How does a small helical protein get hold of a surface made of loops, where greasy leucines lie among charged and polar side chains? Leucine needs a nonpolar partner that fits, while any polar group that gets covered needs something to replace the water it loses. That was the problem posed by this site on a pentapeptide repeat-containing protein from Planktothrix sp. Every structure and binding outcome below was computed, and none was measured.

The target sequence: MLTLIRTNLVEAKLEGADLLGANLQKANLRGANLKGADLSSANLIEADLSGADLRDTKFHSTTLRKANLKGADLSWSDLYQAFLEEAQFNNANLLNANLNNAKLEGTNFCGAIMPDGQKGKC

The starting binder, a 75-residue minibinder: DRIDELISRIKDPEKRRQFEEARDELREKSRRVSRRRARGYYAILLAILDMYVEKPPTDEDYEEAFESLLESLRQ

A model of the two together, with the target as the first chain:
Amino acid sequence: MLTLIRTNLVEAKLEGADLLGANLQKANLRGANLKGADLSSANLIEADLSGADLRDTKFHSTTLRKANLKGADLSWSDLYQAFLEEAQFNNANLLNANLNNAKLEGTNFCGAIMPDGQKGKC
Amino acid sequence: DRIDELISRIKDPEKRRQFEEARDELREKSRRVSRRRARGYYAILLAILDMYVEKPPTDEDYEEAFESLLESLRQ
Repeated sequence: MLTLIRTNLVEAKLEGADLLGANLQKANLRGANLKGADLSSANLIEADLSGADLRDTKFHSTTLRKANLKGADLSWSDLYQAFLEEAQFNNANLLNANLNNAKLEGTNFCGAIMPDGQKGKC
Repeated sequence: DRIDELISRIKDPEKRRQFEEARDELREKSRRVSRRRARGYYAILLAILDMYVEKPPTDEDYEEAFESLLESLRQ
């Protein structure tokens, strides 16, 4: 298993990266380019993904509890069955993202562009 | 090879040696794991190396990422 707990990956160029099942708990991915990456089944608990490019990223069954996704671009991402409890999507772009069966208790969507294009409530 | 290209741009000989060791560990690891897993290690080494060459972080930030990758490669 690829283990990157608390790892500094600020602005890392990870486009298309295969990170299936990686342990990225508390990793710093601020501003990283993860467009098209596969983060399915990854552990991103408390990771910082603020401002990241997450377009077309796969998050199938990914754990994002308490993750910081403020200002991230998640358009066209697949969050099917993701665990998003208490994650912060303030001002994130979720246009056309798939949130089916995601766990959303306490998730913050204030100012986000929701999958249907409407603004998330504050 | 992009990894070799970036390593050749490192001026500090100690850091160049460290990245050469990580590259060699990656190549050895690649023989023991699936292609999918090897691509993951490759992506992370490339990202760390690119950060070091293009936008050098503080020594502490870089060393944590590098040490984490080495530990994963040696398992």

In the starting model, the binder's helix 3 lay against the target's Leu2, Leu4, Leu14 and Leu19, with salt bridges to Lys13, Asp18 and Asp38 around them. The following loop and helix 4 hydrogen-bonded to the target's Thr3, Thr7 and Asn8. Each candidate was made from, and compared with, the best design up to that point, which I'll call the working design.

The binder bearing A47Q was predicted to stick to the target less well than the working design. Ala47, in helix 3, had rested against the target's Leu14, and with glutamine there no reliable bound arrangement emerged. A longer, polar side chain was probably hard to accommodate where a methyl group had met a leucine.

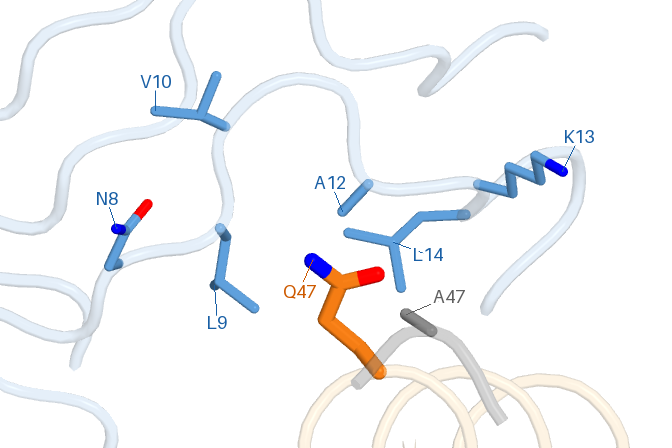
A47Q beside the target's Ala12, Lys13 and Leu14, with the old side chain gray, the new one orange and target residues blue. In every panel, a dashed line is a polar contact in that particular model; the discussion ignores those that don't recur across predictions.

For R39Y, the affinity prediction was a decline. Arg39, in helix 3, had formed a salt bridge with the target's Asp18, and the tyrosine variant could not be placed with confidence. A neutral ring may have been a poor neighbor for that carboxylate, though the cause remained uncertain.

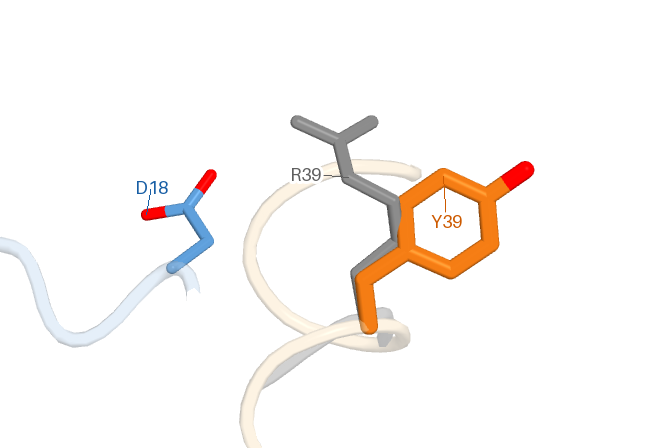
R39Y, laid onto the earlier design's pose, with the target's Asp18.

Y41E hurt binding when evaluated computationally. The ring of Tyr41, in helix 3, had covered the target's Leu2, whereas glutamate found no lasting partner. The binder's Arg36 also lost its hold on the target's Asp18 and Leu20. Trading a broad ring for a water-loving carboxylate seemed to loosen that whole end of the interface.

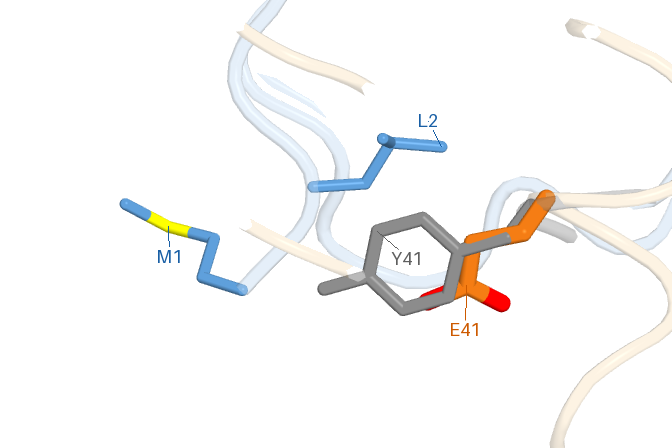
Y41E with the target's Met1 and Leu2.

Modelling R37Y suggested better binding, and it entered the working design. Arg37, in helix 3, had only grazed the target's Met1 and Leu2, while tyrosine leaned on Met1 and hydrogen-bonded to its backbone. The binder's Gly40 gained a backbone hydrogen bond to the target's Asp18, Ile44 reached the target's Leu2, and Ser72 settled against its Thr3. These gains apparently outweighed the loss of Arg39's salt bridge, so that bridge was not indispensable.

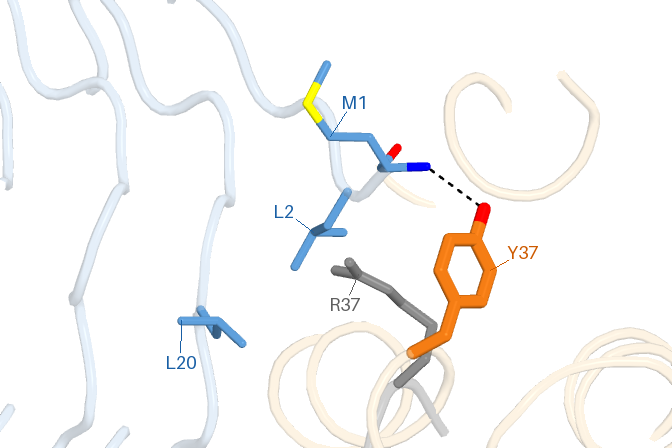
R37Y with the target's Met1, Leu2 and Leu20.

With I44L, the expected result was a large loss of binding. Ile44, in helix 3, had nestled among the target's Leu2, Leu4, Leu14 and Leu19, and the leucine version yielded no convincing complex. The two residues are isomers, so shape was the likely trouble: leucine forks farther from the backbone and puts its bulk in a different place.

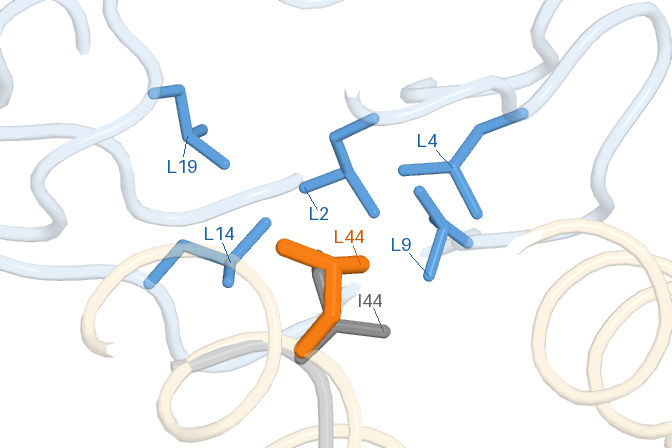
I44L among the target's Leu2, Leu4, Leu9, Leu14 and Leu19.

The L69Q candidate was predicted to hold the target far more weakly than the working design. Leu69, in helix 4, had merely brushed the target's Leu2 and Leu4, yet glutamine left the binding mode unresolved. Such light contact hardly explained the drop. Perhaps the leucine supported the binder's own helix packing, or an amide was unwelcome beside the nonpolar patch.

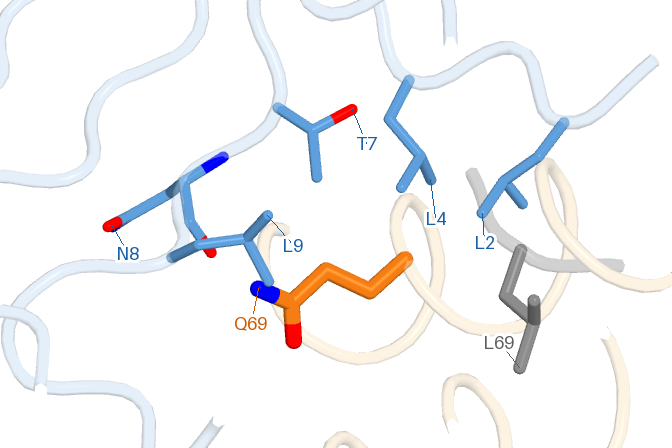
L69Q, laid onto the earlier design's pose, with the target's Leu2, Leu4 and Leu9.

The computed affinity for E64D was an improvement, and the swap was kept. Glu64, in helix 4, had hydrogen-bonded to the backbone of the target's Asn8. Aspartate preserved that bond and also nestled against Asn8, plausibly because a shorter side chain let the surfaces approach. The binder's Met51 picked up the target's Leu9, while Tyr37 lost its hydrogen bond to Met1.

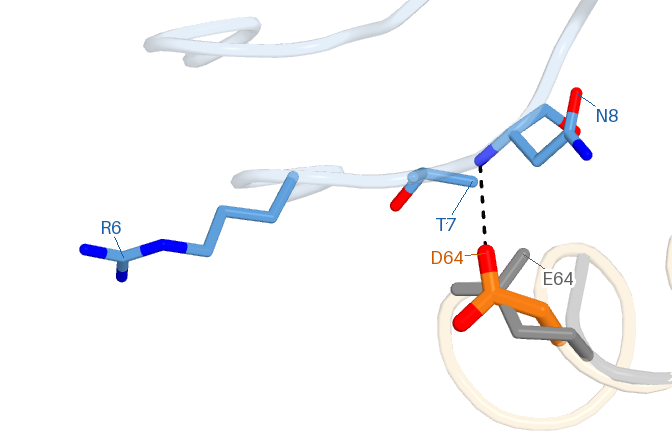
E64D with the target's Arg6, Thr7 and Asn8.

D61E was evaluated next and hurt predicted binding. Asp61, in the binder's loop, had both touched and hydrogen-bonded to the target's Asn8, but glutamate scarcely met it. Met51's contact with the target's Leu9 disappeared too. With the charge unchanged, the extra methylene looked like a poor fit for this loop.

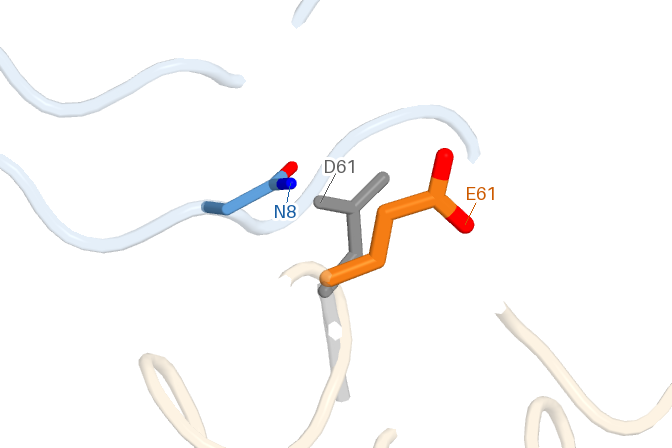
D61E with the target's Asn8.

The calculation for P56K pointed to better binding, so lysine was carried forward. Neither residue at this loop position made lasting contact with the target, and the interface offered no explanation. Removing proline's backbone constraint or adding a positive charge might have helped indirectly.

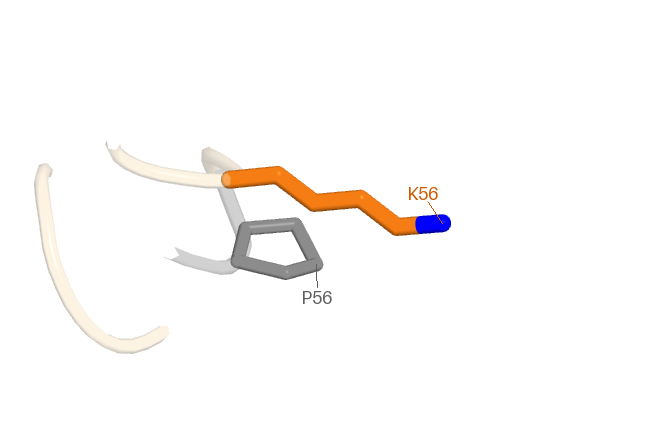
P56K, with no target residue close enough to be drawn.

Taking on Y37E and M51H together gave the binder an expected improvement in binding, and both helix 3 swaps stayed. Tyr37 had by then drifted out of steady contact, and glutamate made none either. Met51 had touched the target's Ala12, which histidine did not.

The new contacts arose in the binder's loop, where Tyr62 settled onto the target's Asn8 and Leu9 and the Asp61 backbone hydrogen-bonded to Asn8. Meanwhile, Arg39 and Gly40 gave up contacts with the target's Asp18, and Asp50 lost its packing against Lys13. The grip seemed to have shifted toward the loop, but neither swap could be credited alone.

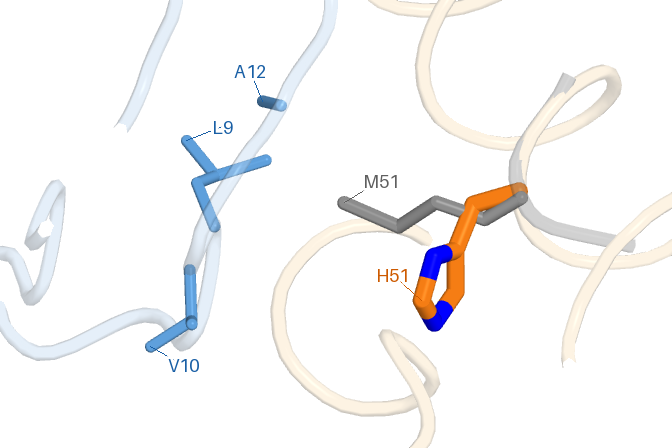
M51H with the target's Leu9, Val10 and Ala12.

A binder carrying P57I and S68Q was predicted to stick far less well than the working design. Position 57, in the loop, stayed clear of the target with either residue. In helix 4, Gln68 kept serine's contact with the target's Leu4 and added a hydrogen bond to the Ile5 backbone, but Asp64 let go of the target's Thr7 and Asn8. Either swap could have been responsible, and an extra hydrogen bond clearly guaranteed nothing.

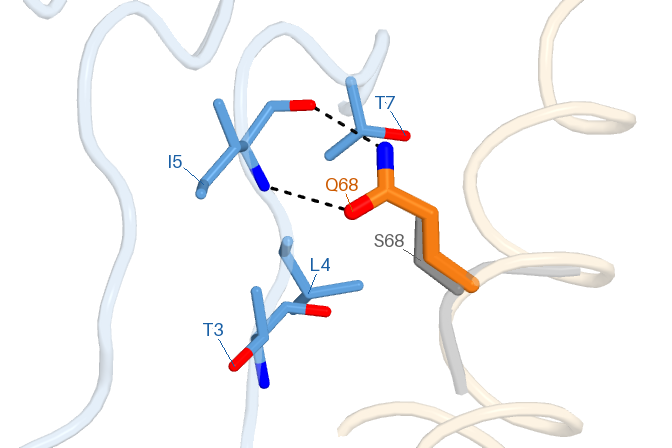
S68Q with the target's Thr3, Leu4, Ile5 and Thr7.

For R36K, predicted affinity showed no real departure from the working design, which retained arginine. Like Arg36, the lysine in helix 3 lay against the target's Asp18 and Leu20 and formed salt bridges with Asp18 and Asp38. A positive charge on a long aliphatic stem appeared to be enough.

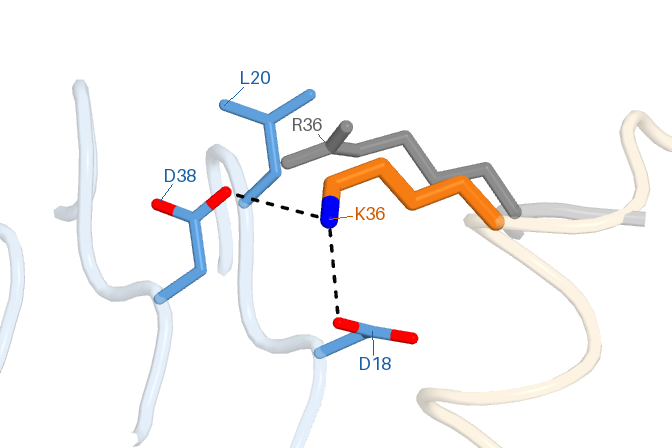
R36K with the target's Asp18, Leu20 and Asp38.

D61E, evaluated on the updated working design, hurt computed binding again. This time both aspartate and glutamate hydrogen-bonded to the target's Asn8 through their own backbone, so the contacts did not account for the decline. A preference of the loop itself for the shorter side chain would fit both results.

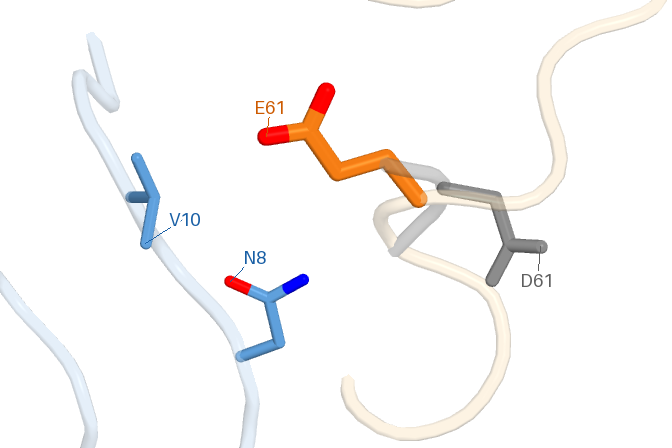
D61E with the target's Asn8 and Val10.

Modelling I44M suggested essentially unchanged binding, and isoleucine stayed. Methionine kept the contacts with the target's Leu2 and Leu4 and exchanged Leu19 for Leu9 and Leu14. Its flexible, unbranched chain could presumably adapt to the cluster where leucine's fork could not, so isoleucine's particular branching was not required.

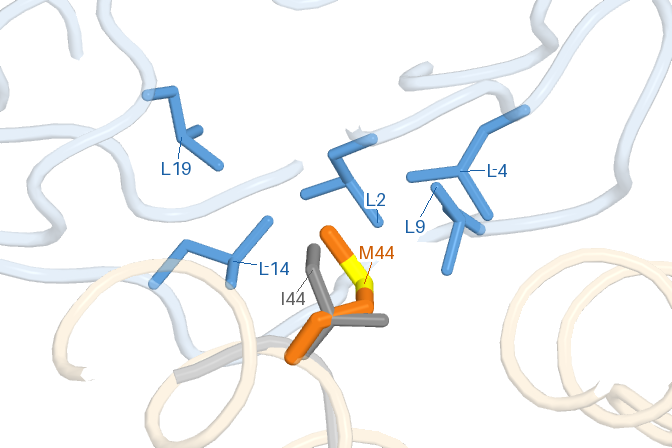
I44M among the target's Leu2, Leu4, Leu9, Leu14 and Leu19.

Combining D61E with S68Q led to an expected loss of binding. Glu61 retained the backbone hydrogen bond to the target's Asn8, while Gln68 lay against its Leu4 and Ile5 and bonded to the Ile5 backbone. The binder's Asp64 and Ala65 gained hydrogen bonds to the target's Thr7, but Asp64 lost its bond to Asn8. D61E had been unfavorable alone, so there was no need to blame the glutamine.

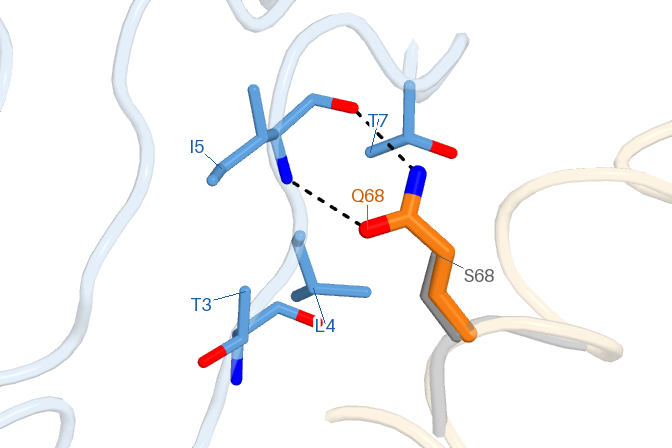
S68Q with the target's Thr3, Leu4, Ile5 and Thr7.

The binder bearing D64T was predicted to stick about as well as the working design, and aspartate was retained. Threonine still hydrogen-bonded to the backbone of the target's Asn8, although it lacked aspartate's contact with Thr7. A short polar side chain seemed to matter more here than negative charge.

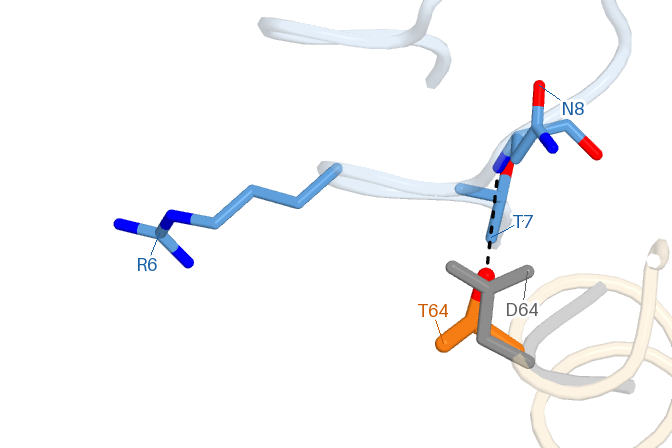
D64T with the target's Arg6, Thr7 and Asn8.

For E37Y with P57I, the affinity prediction was a steep decline. Neither position engaged the target steadily before or after. Hydrogen bonds appeared from the binder's Gly40, Tyr41 and Ser68 to the target's Asp18, Leu2 and Thr7, respectively. However, Tyr62 lost its packing on the target's Asn8, and Asp64 and Ala65 lost theirs on Thr7. Both candidates containing P57I had fared very poorly, hinting that proline shaped the loop, but that swap was never tested alone.

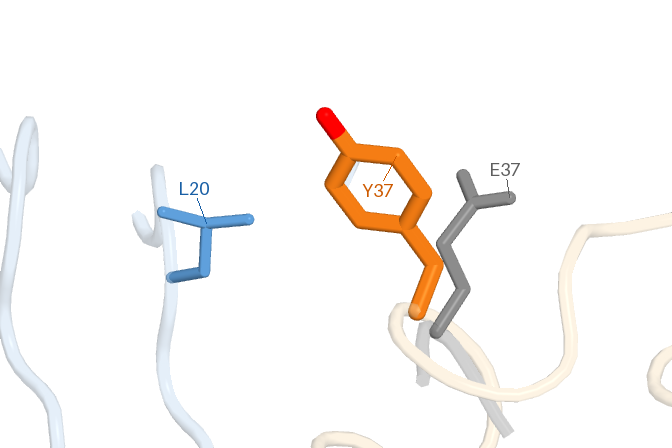
E37Y with the target's Leu20.

E67R paired with S68Q neither helped nor hurt predicted binding appreciably, so the working design stood. Position 67, in helix 4, had no steady target partner with either charge. Gln68 again touched the target's Leu4 and bonded to the Ile5 backbone. Asp64 and Ala65 gained hydrogen bonds to the target's Thr7, while Asp64 lost its packing there and its bond to Asn8. Glutamine was thus tolerable in this pairing, which added to the suspicion on P57I.

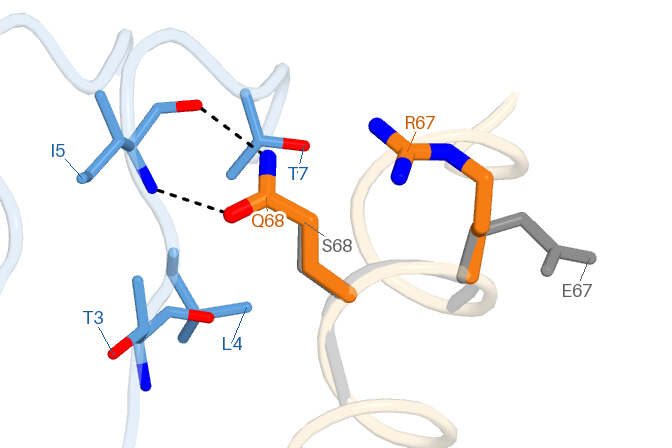
S68Q and E67R with the target's Thr3, Leu4, Ile5 and Thr7.

The best design overall was the one reached with Y37E and M51H. It differed from the start by R37E, M51H, P56K and E64D, and was predicted to bind far better, with a confidently modelled interface.

Its sequence: DRIDELISRIKDPEKRRQFEEARDELREKSRRVSRREARGYYAILLAILDHYVEKKPTDEDYEDAFESLLESLRQ

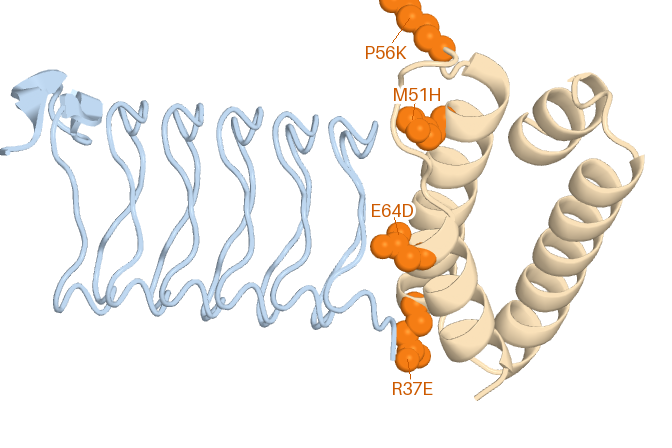
The whole final complex, with the target pale blue, the binder pale orange and the side chains that differ from the start as orange spheres.

For this target, the predictions favored a well-fitted nonpolar center: isoleucine or methionine at binder position 44 among the target's leucines, a small Ala47 against Leu14, the Tyr41 ring over Leu2, and Leu69 nearby. At the charged rim, they favored arginine or lysine at 36 facing the target's Asp18 and Asp38, and arginine over tyrosine at 39. The binder's Asp50 also paired with the target's Lys13, though it was never varied.

Along the target's Thr7 and Asn8, the models preferred short polar side chains, with aspartate at binder position 61 and aspartate or threonine at 64. The binder's Tyr62, also never varied, covered the target's Asn8, Leu9 and Ala12 and hydrogen-bonded to the Val10 and Ala12 backbone. Away from direct contact, lysine was favored over proline at 56, while Glu37 and His51 were supported only as a pair.

The predictions argued against leucine at 44, glutamine at 47 or 69, glutamate at 41 or 61 and, more tentatively, isoleucine in place of Pro57.